# Computational binder design against an Ead/Ea22-like family protein

The target was an Ead/Ea22-like family protein, and the binder was a 76-residue minibinder.

Target sequence: MSAINHQELRELATDLQRMATPQKLLAFRAMLSPSAVLALLDELEHARTMAPAIRLTLHHEIKDFCATLESPGEPETPEAMQQVLLQRIDNVFDFFLNQQGTTA

Starting binder, the first "best design so far": DERREAAEDFLEFFEDAAERFQRAQRRRLAEVEASPESSDDEKARERRRVRRADRRARRLRRILQQLFRFLFRPAA

Here is the predicted structure of the unmutated complex.
């Protein structure tokens, strides 16, 4: 079983959606062997499983960064900036998780 | 797509915020260094704070850039 080149697979799928040719269909089918499909599913499950841990790690890194800041006077405080960054990074992860399936 | 745009918007927001805070911290450091009332220990402490903040900003930027490239690879 060989590893799948995600970029090559995406390019072929995009080309097929735009204009299919027998040659492109053969190449796409060769990349999608049963073992290749199983490897893709494993990668997706791993990424979804790791997402909560990665999000938690980013929360800690954001908190550590904001802890080095001191208020410049006005208008922003390190605590306000931390809250905004945490909320925004959570929104980015929500886009990642929601675009790949139902909320779980 | 929309996921890549959200990640790019986050990085832009983070960069702008980091610059604003870094500029203010450097201004405060300059005031402490110019003050005859500040001790050498206070000046050294402020220099370390600014260096630590700069290192943390660079670390977070690198982590975000690598993570977003992995999670939201361009389609083109």
């Amino acid at each position: 079983m060989s590893a799948i080149n995600h970029q090559e697979l995406r390019e072929l799928a995009t080309d097929l959606q735009r204009m299919a040719t027998p040659q492109k269909l053969l190449a796409f089918r060769a990349m999608l062997s049963p073992s290749a499909v199983l490897a893709l599913l494993d990668e997706l499950e791993h990424a979804r499983t790791m997402a909560p841990a990665i999000r938690l790690t980013l929360h800690h890194e954001i908190k550590d960064f904001c802890a080095t800041l001191e208020s410049p006077g006005e208008p922003e405080t390190p605590e306000a900036m931390q809250q905004v960054l945490l909320q925004r990074i959570d929104n980015v992860f929500d886009f990642f998780l929601n675009q790949q399936g139902t909320t779980a | 797509d929309e996921r890549r745009e959200a990640a790019e918007d986050f990085l832009e927001f983070f960069e702008d915020a980091a610059e604003r805070f870094q500029r203010a911290q450097r201004r405060r450091l300059a005031e402490v260094e110019a003050s005859p009332e500040s001790s050498d220990d206070e000046k050294a402490r402020e220099r370390r704070r600014v260096r630590r903040a700069d290192r943390r900003a660079r670390r977070l930027r690198r982590i975000l850039q690598q993570l977003f490239r992995f999670l939201f690879r361009p389609a083109a």

The structures and binding effects on this page were all inferred by computation; none was observed in an experiment.

1. Tagged F10Q and R49Y; the binder was now predicted to bind the target far less readily, so the starting design stayed the best design so far. Phe10, on the binder's first helix, had lain against target Leu85, Arg88 and Ile89. Arg49, on the second helix, had paired with target Glu70. The mutant could not be placed with confidence, so its new contacts are unknown. Swapping an aromatic ring for a polar amide at a greasy patch probably hurt, but the two substitutions were not separated.

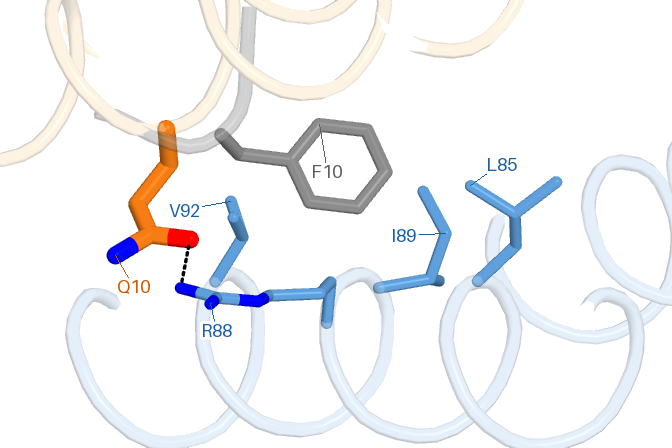
Close-up of F10Q near target Leu85, Arg88, Ile89 and Val92, with the old side chain in gray, the new one in orange and the target's residues in blue. Each close-up shows one of several predicted models, with close polar atoms joined by dashes; a bond that most other predictions lack is treated as absent in the text.

2. According to the prediction, R20Q and R56L together made the binder far worse at holding the target, and neither was kept. Arg20, on helix 1, had formed a salt bridge with target Glu76. Arg56, on helix 2, had rested on target Asp64, Phe65 and Thr68. Both substitutions removed a positive charge near an acidic target residue, which may have mattered. With no reliable pose for the mutant, the share of each stays open.

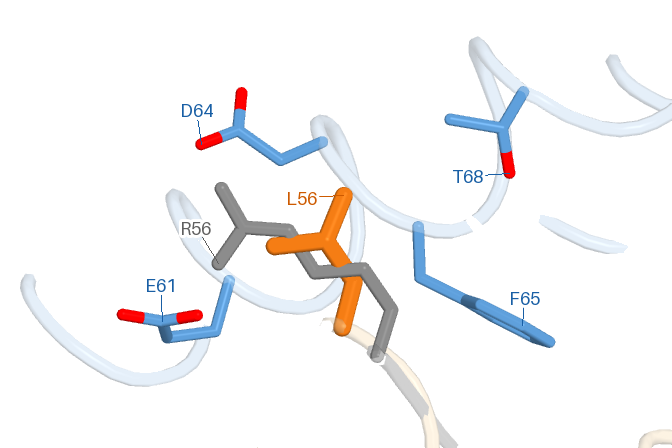
Close-up of R56L with target Glu61, Asp64, Phe65 and Thr68.

3. Computed for L60N with A76G: much weaker binding to the target, so the best design so far was unchanged. Leu60, on helix 2, had sat against target Ile62 and Phe65, while Ala76, at the binder's C-terminal end, had no lasting contact with the target. The model gave no trustworthy pose for the pair. Asn is polar where Leu had met hydrophobic side chains, a likely but unproven cause.

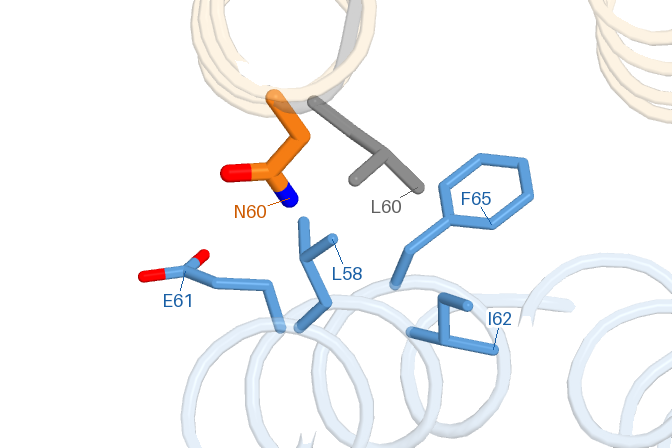
Close-up of L60N, laid onto the earlier design's pose, with target Leu58, Glu61, Ile62 and Phe65.

4. Predicted binding by the R49N mutant resembled that of the best design so far, and the substitution was not carried forward. Arg49, on helix 2, had lain along target Glu70 and formed a salt bridge with it. Asn49 is shorter and uncharged, and it kept no lasting contact. The salt bridge therefore seems to have added little to the predicted affinity.

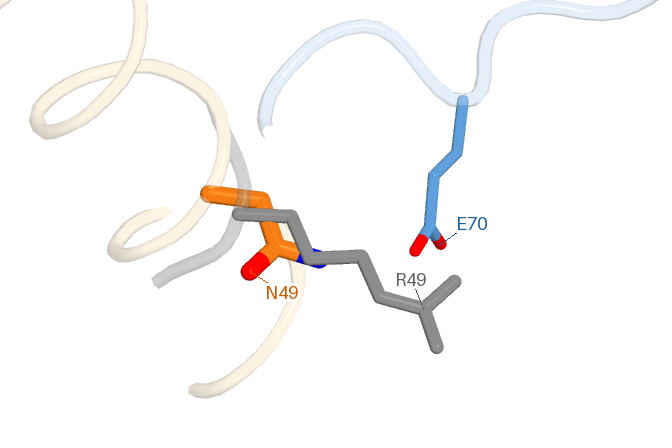
Close-up of R49N with target Glu70.

5. Here's my read on R3Q: probably no real difference in predicted affinity, and Arg3 stayed. This residue sits near the start of helix 1, where it had rested against target Phe95. Gln3 touched the same ring. The positive charge was apparently not essential here, since an uncharged side chain made the same contact.

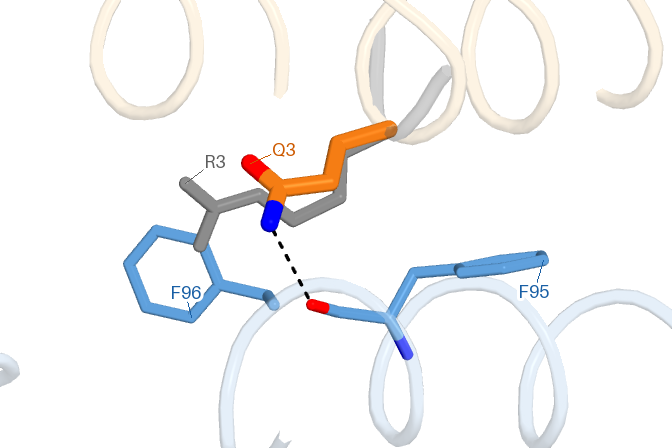
Close-up of R3Q with target Phe95 and Phe96, the old binder laid onto the new pose.

6. Here is the call for F21V with F72W: predicted binding was down, and the best design so far was retained. On helix 1, Phe21 had covered target Leu69, Pro72, Glu76, Thr77, Pro78 and Met81; the smaller Val21 reached only Leu69 and Met81. On helix 2, Trp72 kept the contacts of Phe72 with target Val92 and Phe96. Binder Phe13 also lost its contact with Met81. The lost coverage around position 21 may explain the drop, though the pair was not split.

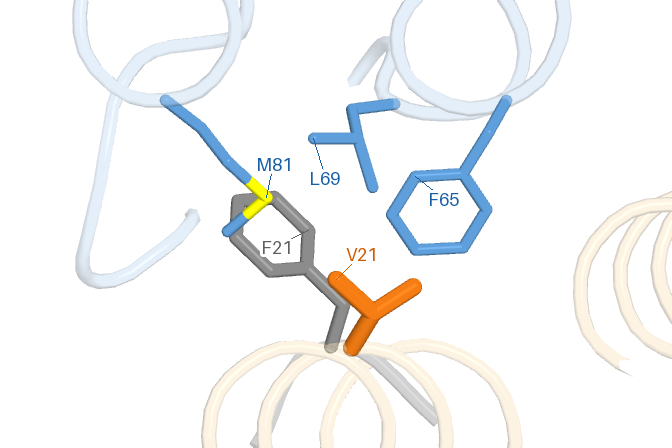
Close-up of F21V with target Phe65, Leu69 and Met81, the old binder laid onto the new pose.

7. Tagged R28H and F68M; the binder was now predicted to bind the target less readily, and neither substitution was kept. On helix 1, Arg28 had formed a salt bridge with target Glu70 and a side-chain hydrogen bond to the backbone of Ser71; His28 met only Pro72. On helix 2, Phe68 had rested on target Ile89 and Val92, but Met68 held no lasting contact. Lost polar and aromatic contacts could both have contributed, despite small gains elsewhere.

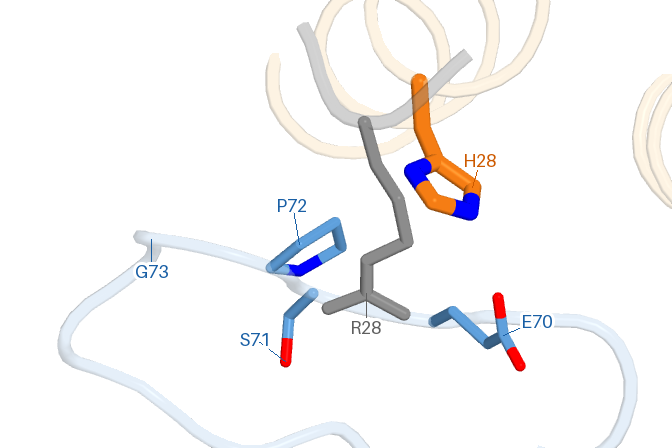
Close-up of R28H with target Glu70, Ser71, Pro72 and Gly73.

8. According to the prediction, A24V and A76L together made the binder no better or worse at holding the target, so the best design so far stood. On helix 1, Val24 touched target Pro72 just as Ala24 had. At the C-terminal end, Leu76 found no more lasting contact than Ala76. The extra bulk added no new contact at either position, which fits the flat result.

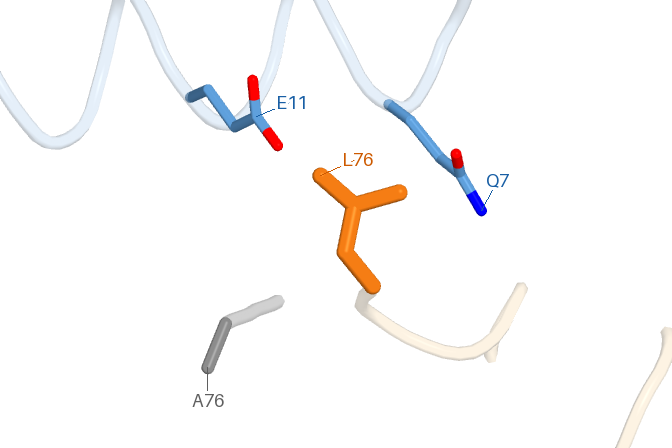
Close-up of A76L with target Gln7 and Glu11, the old binder laid onto the new pose.

9. Computed for P74Q: essentially unaltered binding to the target, and Pro74 was retained. This residue lies in the loop after helix 2 and had made only a glancing contact with target Arg10. Gln74 made none that lasted. So slight a contact probably had little to give up.

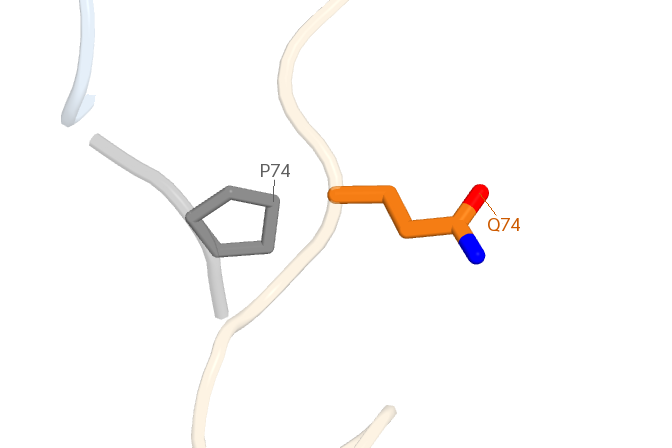
Close-up of P74Q, the old binder laid onto the new pose, with no target residue close enough to be drawn.

10. Predicted binding by the A53Y mutant trailed that of the best design so far, and Ala53 stayed. On helix 2, Ala53 had touched target Thr68. Tyr53 reached Phe65, Thr68 and Leu69, yet binder Arg49 lost its salt bridge with Glu70, and Ala24 and Phe21 lost contacts with Pro72 and Thr77. The larger ring may have disturbed its surroundings, so more contact at one position did not mean better predicted binding.

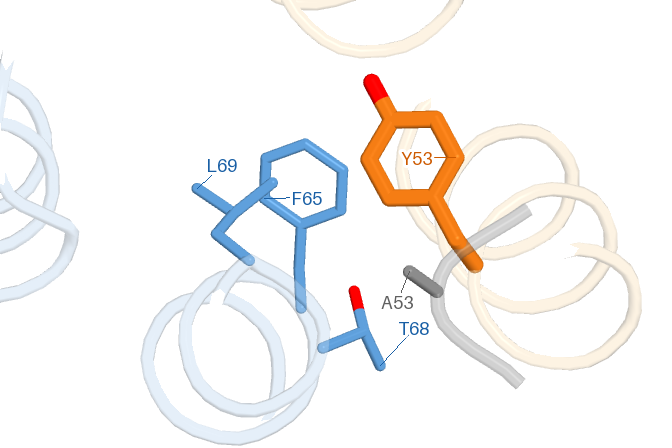
Close-up of A53Y with target Phe65, Thr68 and Leu69.

11. Here's my read on D1S: probably a gain in affinity, as far as the prediction goes, and this mutant became the best design so far. Residue 1 is the binder's N-terminal loop residue. Neither Asp1 nor Ser1 held a lasting contact with the target. The substitution removed a negative charge, but the contacts don't explain the gain.

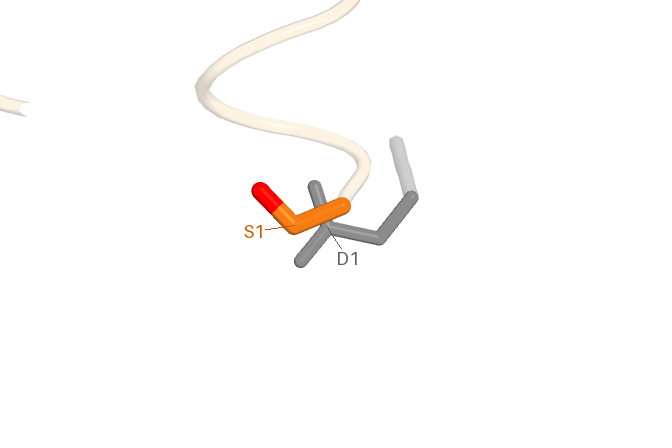
Close-up of D1S, with no target residue close enough to be drawn.

12. Here is the call for F13A with R28E: predicted binding was down, so the D1S design remained the best design so far. On helix 1, Phe13 had filled a site formed by target Met81, Val84, Leu85 and Arg88; Ala13 touched only Arg88. Arg28, which in this design only grazed Glu70, Ser71 and Pro72, became a Glu close to the like-charged Glu70. Lost hydrophobic contact and charge repulsion are both plausible causes, and the pair doesn't separate them.

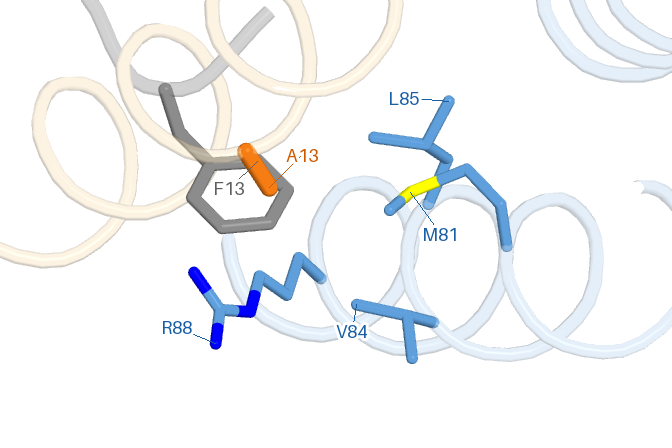
Close-up of F13A with target Met81, Val84, Leu85 and Arg88.

13. Tagged R3A and A17F; the binder was now predicted to bind the target more readily, and both substitutions were carried forward. Near the start of helix 1, Ala3 still touched target Phe95 and Phe96, as Arg3 had. Further along, Ala17 had met only Met81, whereas Phe17 reached Phe65, Leu69 and Met81. The added aromatic surface at position 17 probably helped, though R3A came with it.

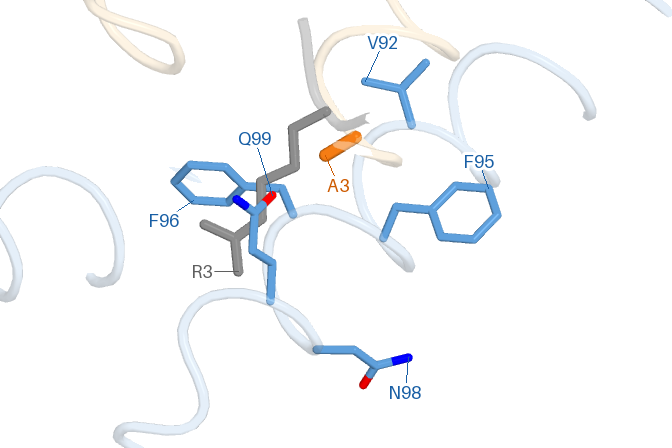
Close-up of R3A with target Val92, Phe95, Phe96, Asn98 and Gln99.

14. According to the prediction, F10Y and R59K together made the binder worse at holding the target, and both were dropped. On helix 1, Tyr10 kept the contacts of Phe10 with target Leu85, Arg88 and Ile89, and its side chain added a hydrogen bond to the backbone of Leu85. On helix 2, Lys59 kept the salt bridge of Arg59 with target Glu61. Contacts at both sites survived, so they don't explain the drop; a few were lost elsewhere, including binder Ala6 with Val92.

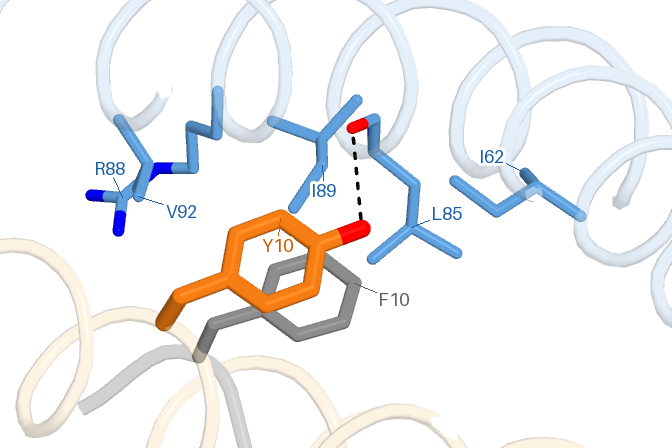
Close-up of F10Y with target Ile62, Leu85, Arg88, Ile89 and Val92.

15. Computed for F70L: near-unaltered binding to the target, and Phe70 was retained. On helix 2, Phe70 had lain against target His46, Ala47, Met50 and Ile54. Leu70 kept only Met50 and Ile54. Leu is smaller but still hydrophobic, which may be why the prediction barely moved.

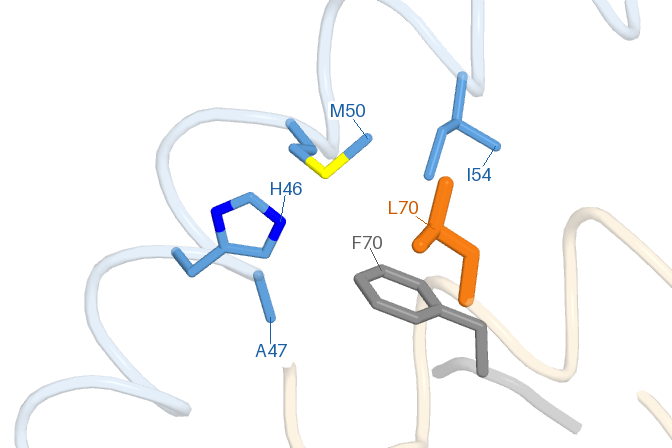
Close-up of F70L with target His46, Ala47, Met50 and Ile54.

16. Predicted binding by the F21V and Q25Y mutant surpassed that of the best design so far, and it took over that place. Both residues are on helix 1. Phe21 by now met only target Leu69, and Val21 kept that contact. Gln25 had just grazed Thr68 and Glu70, while the side chain of Tyr25 made a hydrogen bond to the backbone of Glu70. That new bond may have helped, but the pair wasn't split, and binder Arg20 lost its salt bridge with Glu76.

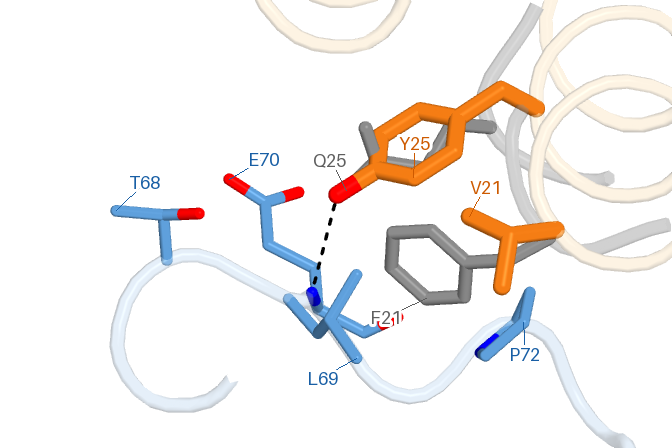
Close-up of Q25Y and F21V with target Thr68, Leu69, Glu70 and Pro72.

17. Here's my read on S1A: probably a loss in predicted affinity, so Ser1 stayed. At the N-terminus, Ser1 had lightly touched target Gln99, and Ala1, which lacks the hydroxyl, made no lasting contact. Binder Ala7, Phe13 and Phe17 also lost contacts with Val92, Met81 and Leu69, in that order. Losing a small polar group near Gln99 may have played a part.

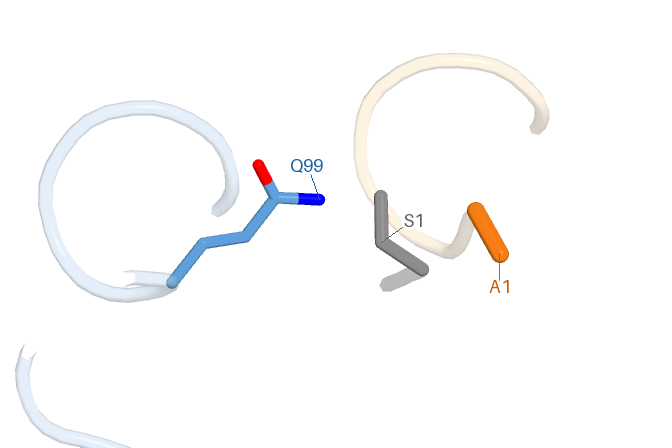
Close-up of S1A with target Gln99.

The best design overall was the mutant from paragraph 16, which carries D1S, R3A, A17F, F21V and Q25Y and was predicted to bind far better than the starting design: SEAREAAEDFLEFFEDFAERVQRAYRRRLAEVEASPESSDDEKARERRRVRRADRRARRLRRILQQLFRFLFRPAA

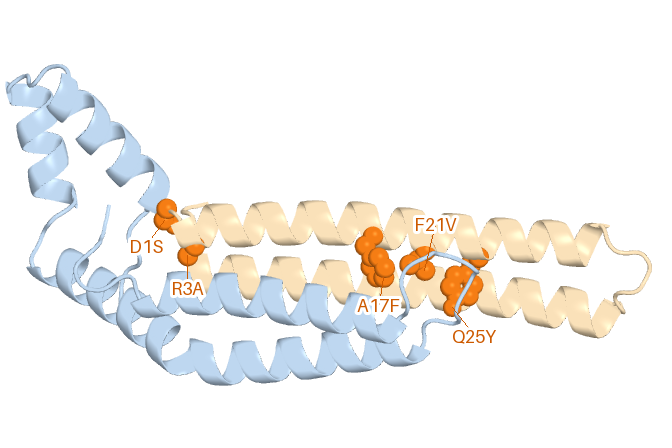
The whole final complex, with the target in pale blue, the binder in pale orange and the side chains that differ from the start as orange spheres.

**What this target wants from a binder**

The predictions favor two helices that present a broad hydrophobic face. On helix 1, Phe10, Phe13 and Phe17 cover target Phe65, Leu69, Met81, Leu85, Arg88 and Ile89. Both replacements tried for Phe10 and the one for Phe13 came with losses, though always alongside a second substitution. On helix 2, Leu60 and Phe68 suit the hydrophobic side chains they face, with the same caveat; position 70 accepted either Phe or Leu.

Around target Glu70, the predictions favor Arg over His or Glu at position 28, again from paired substitutions, and Tyr25 is a promising partner for the backbone there. The Arg49 salt bridge looks dispensable. Val21 appeared in one losing pair and one winning pair, so its worth seems to depend on its surroundings, including whether Phe17 is present.

At the N-terminus, Ser1 did better than Asp or Ala, for reasons the contacts only partly suggest, and position 3 did not need its positive charge. The predictions advise against polar side chains in the hydrophobic patches, negative charge near Glu70, and a bulky ring at position 53.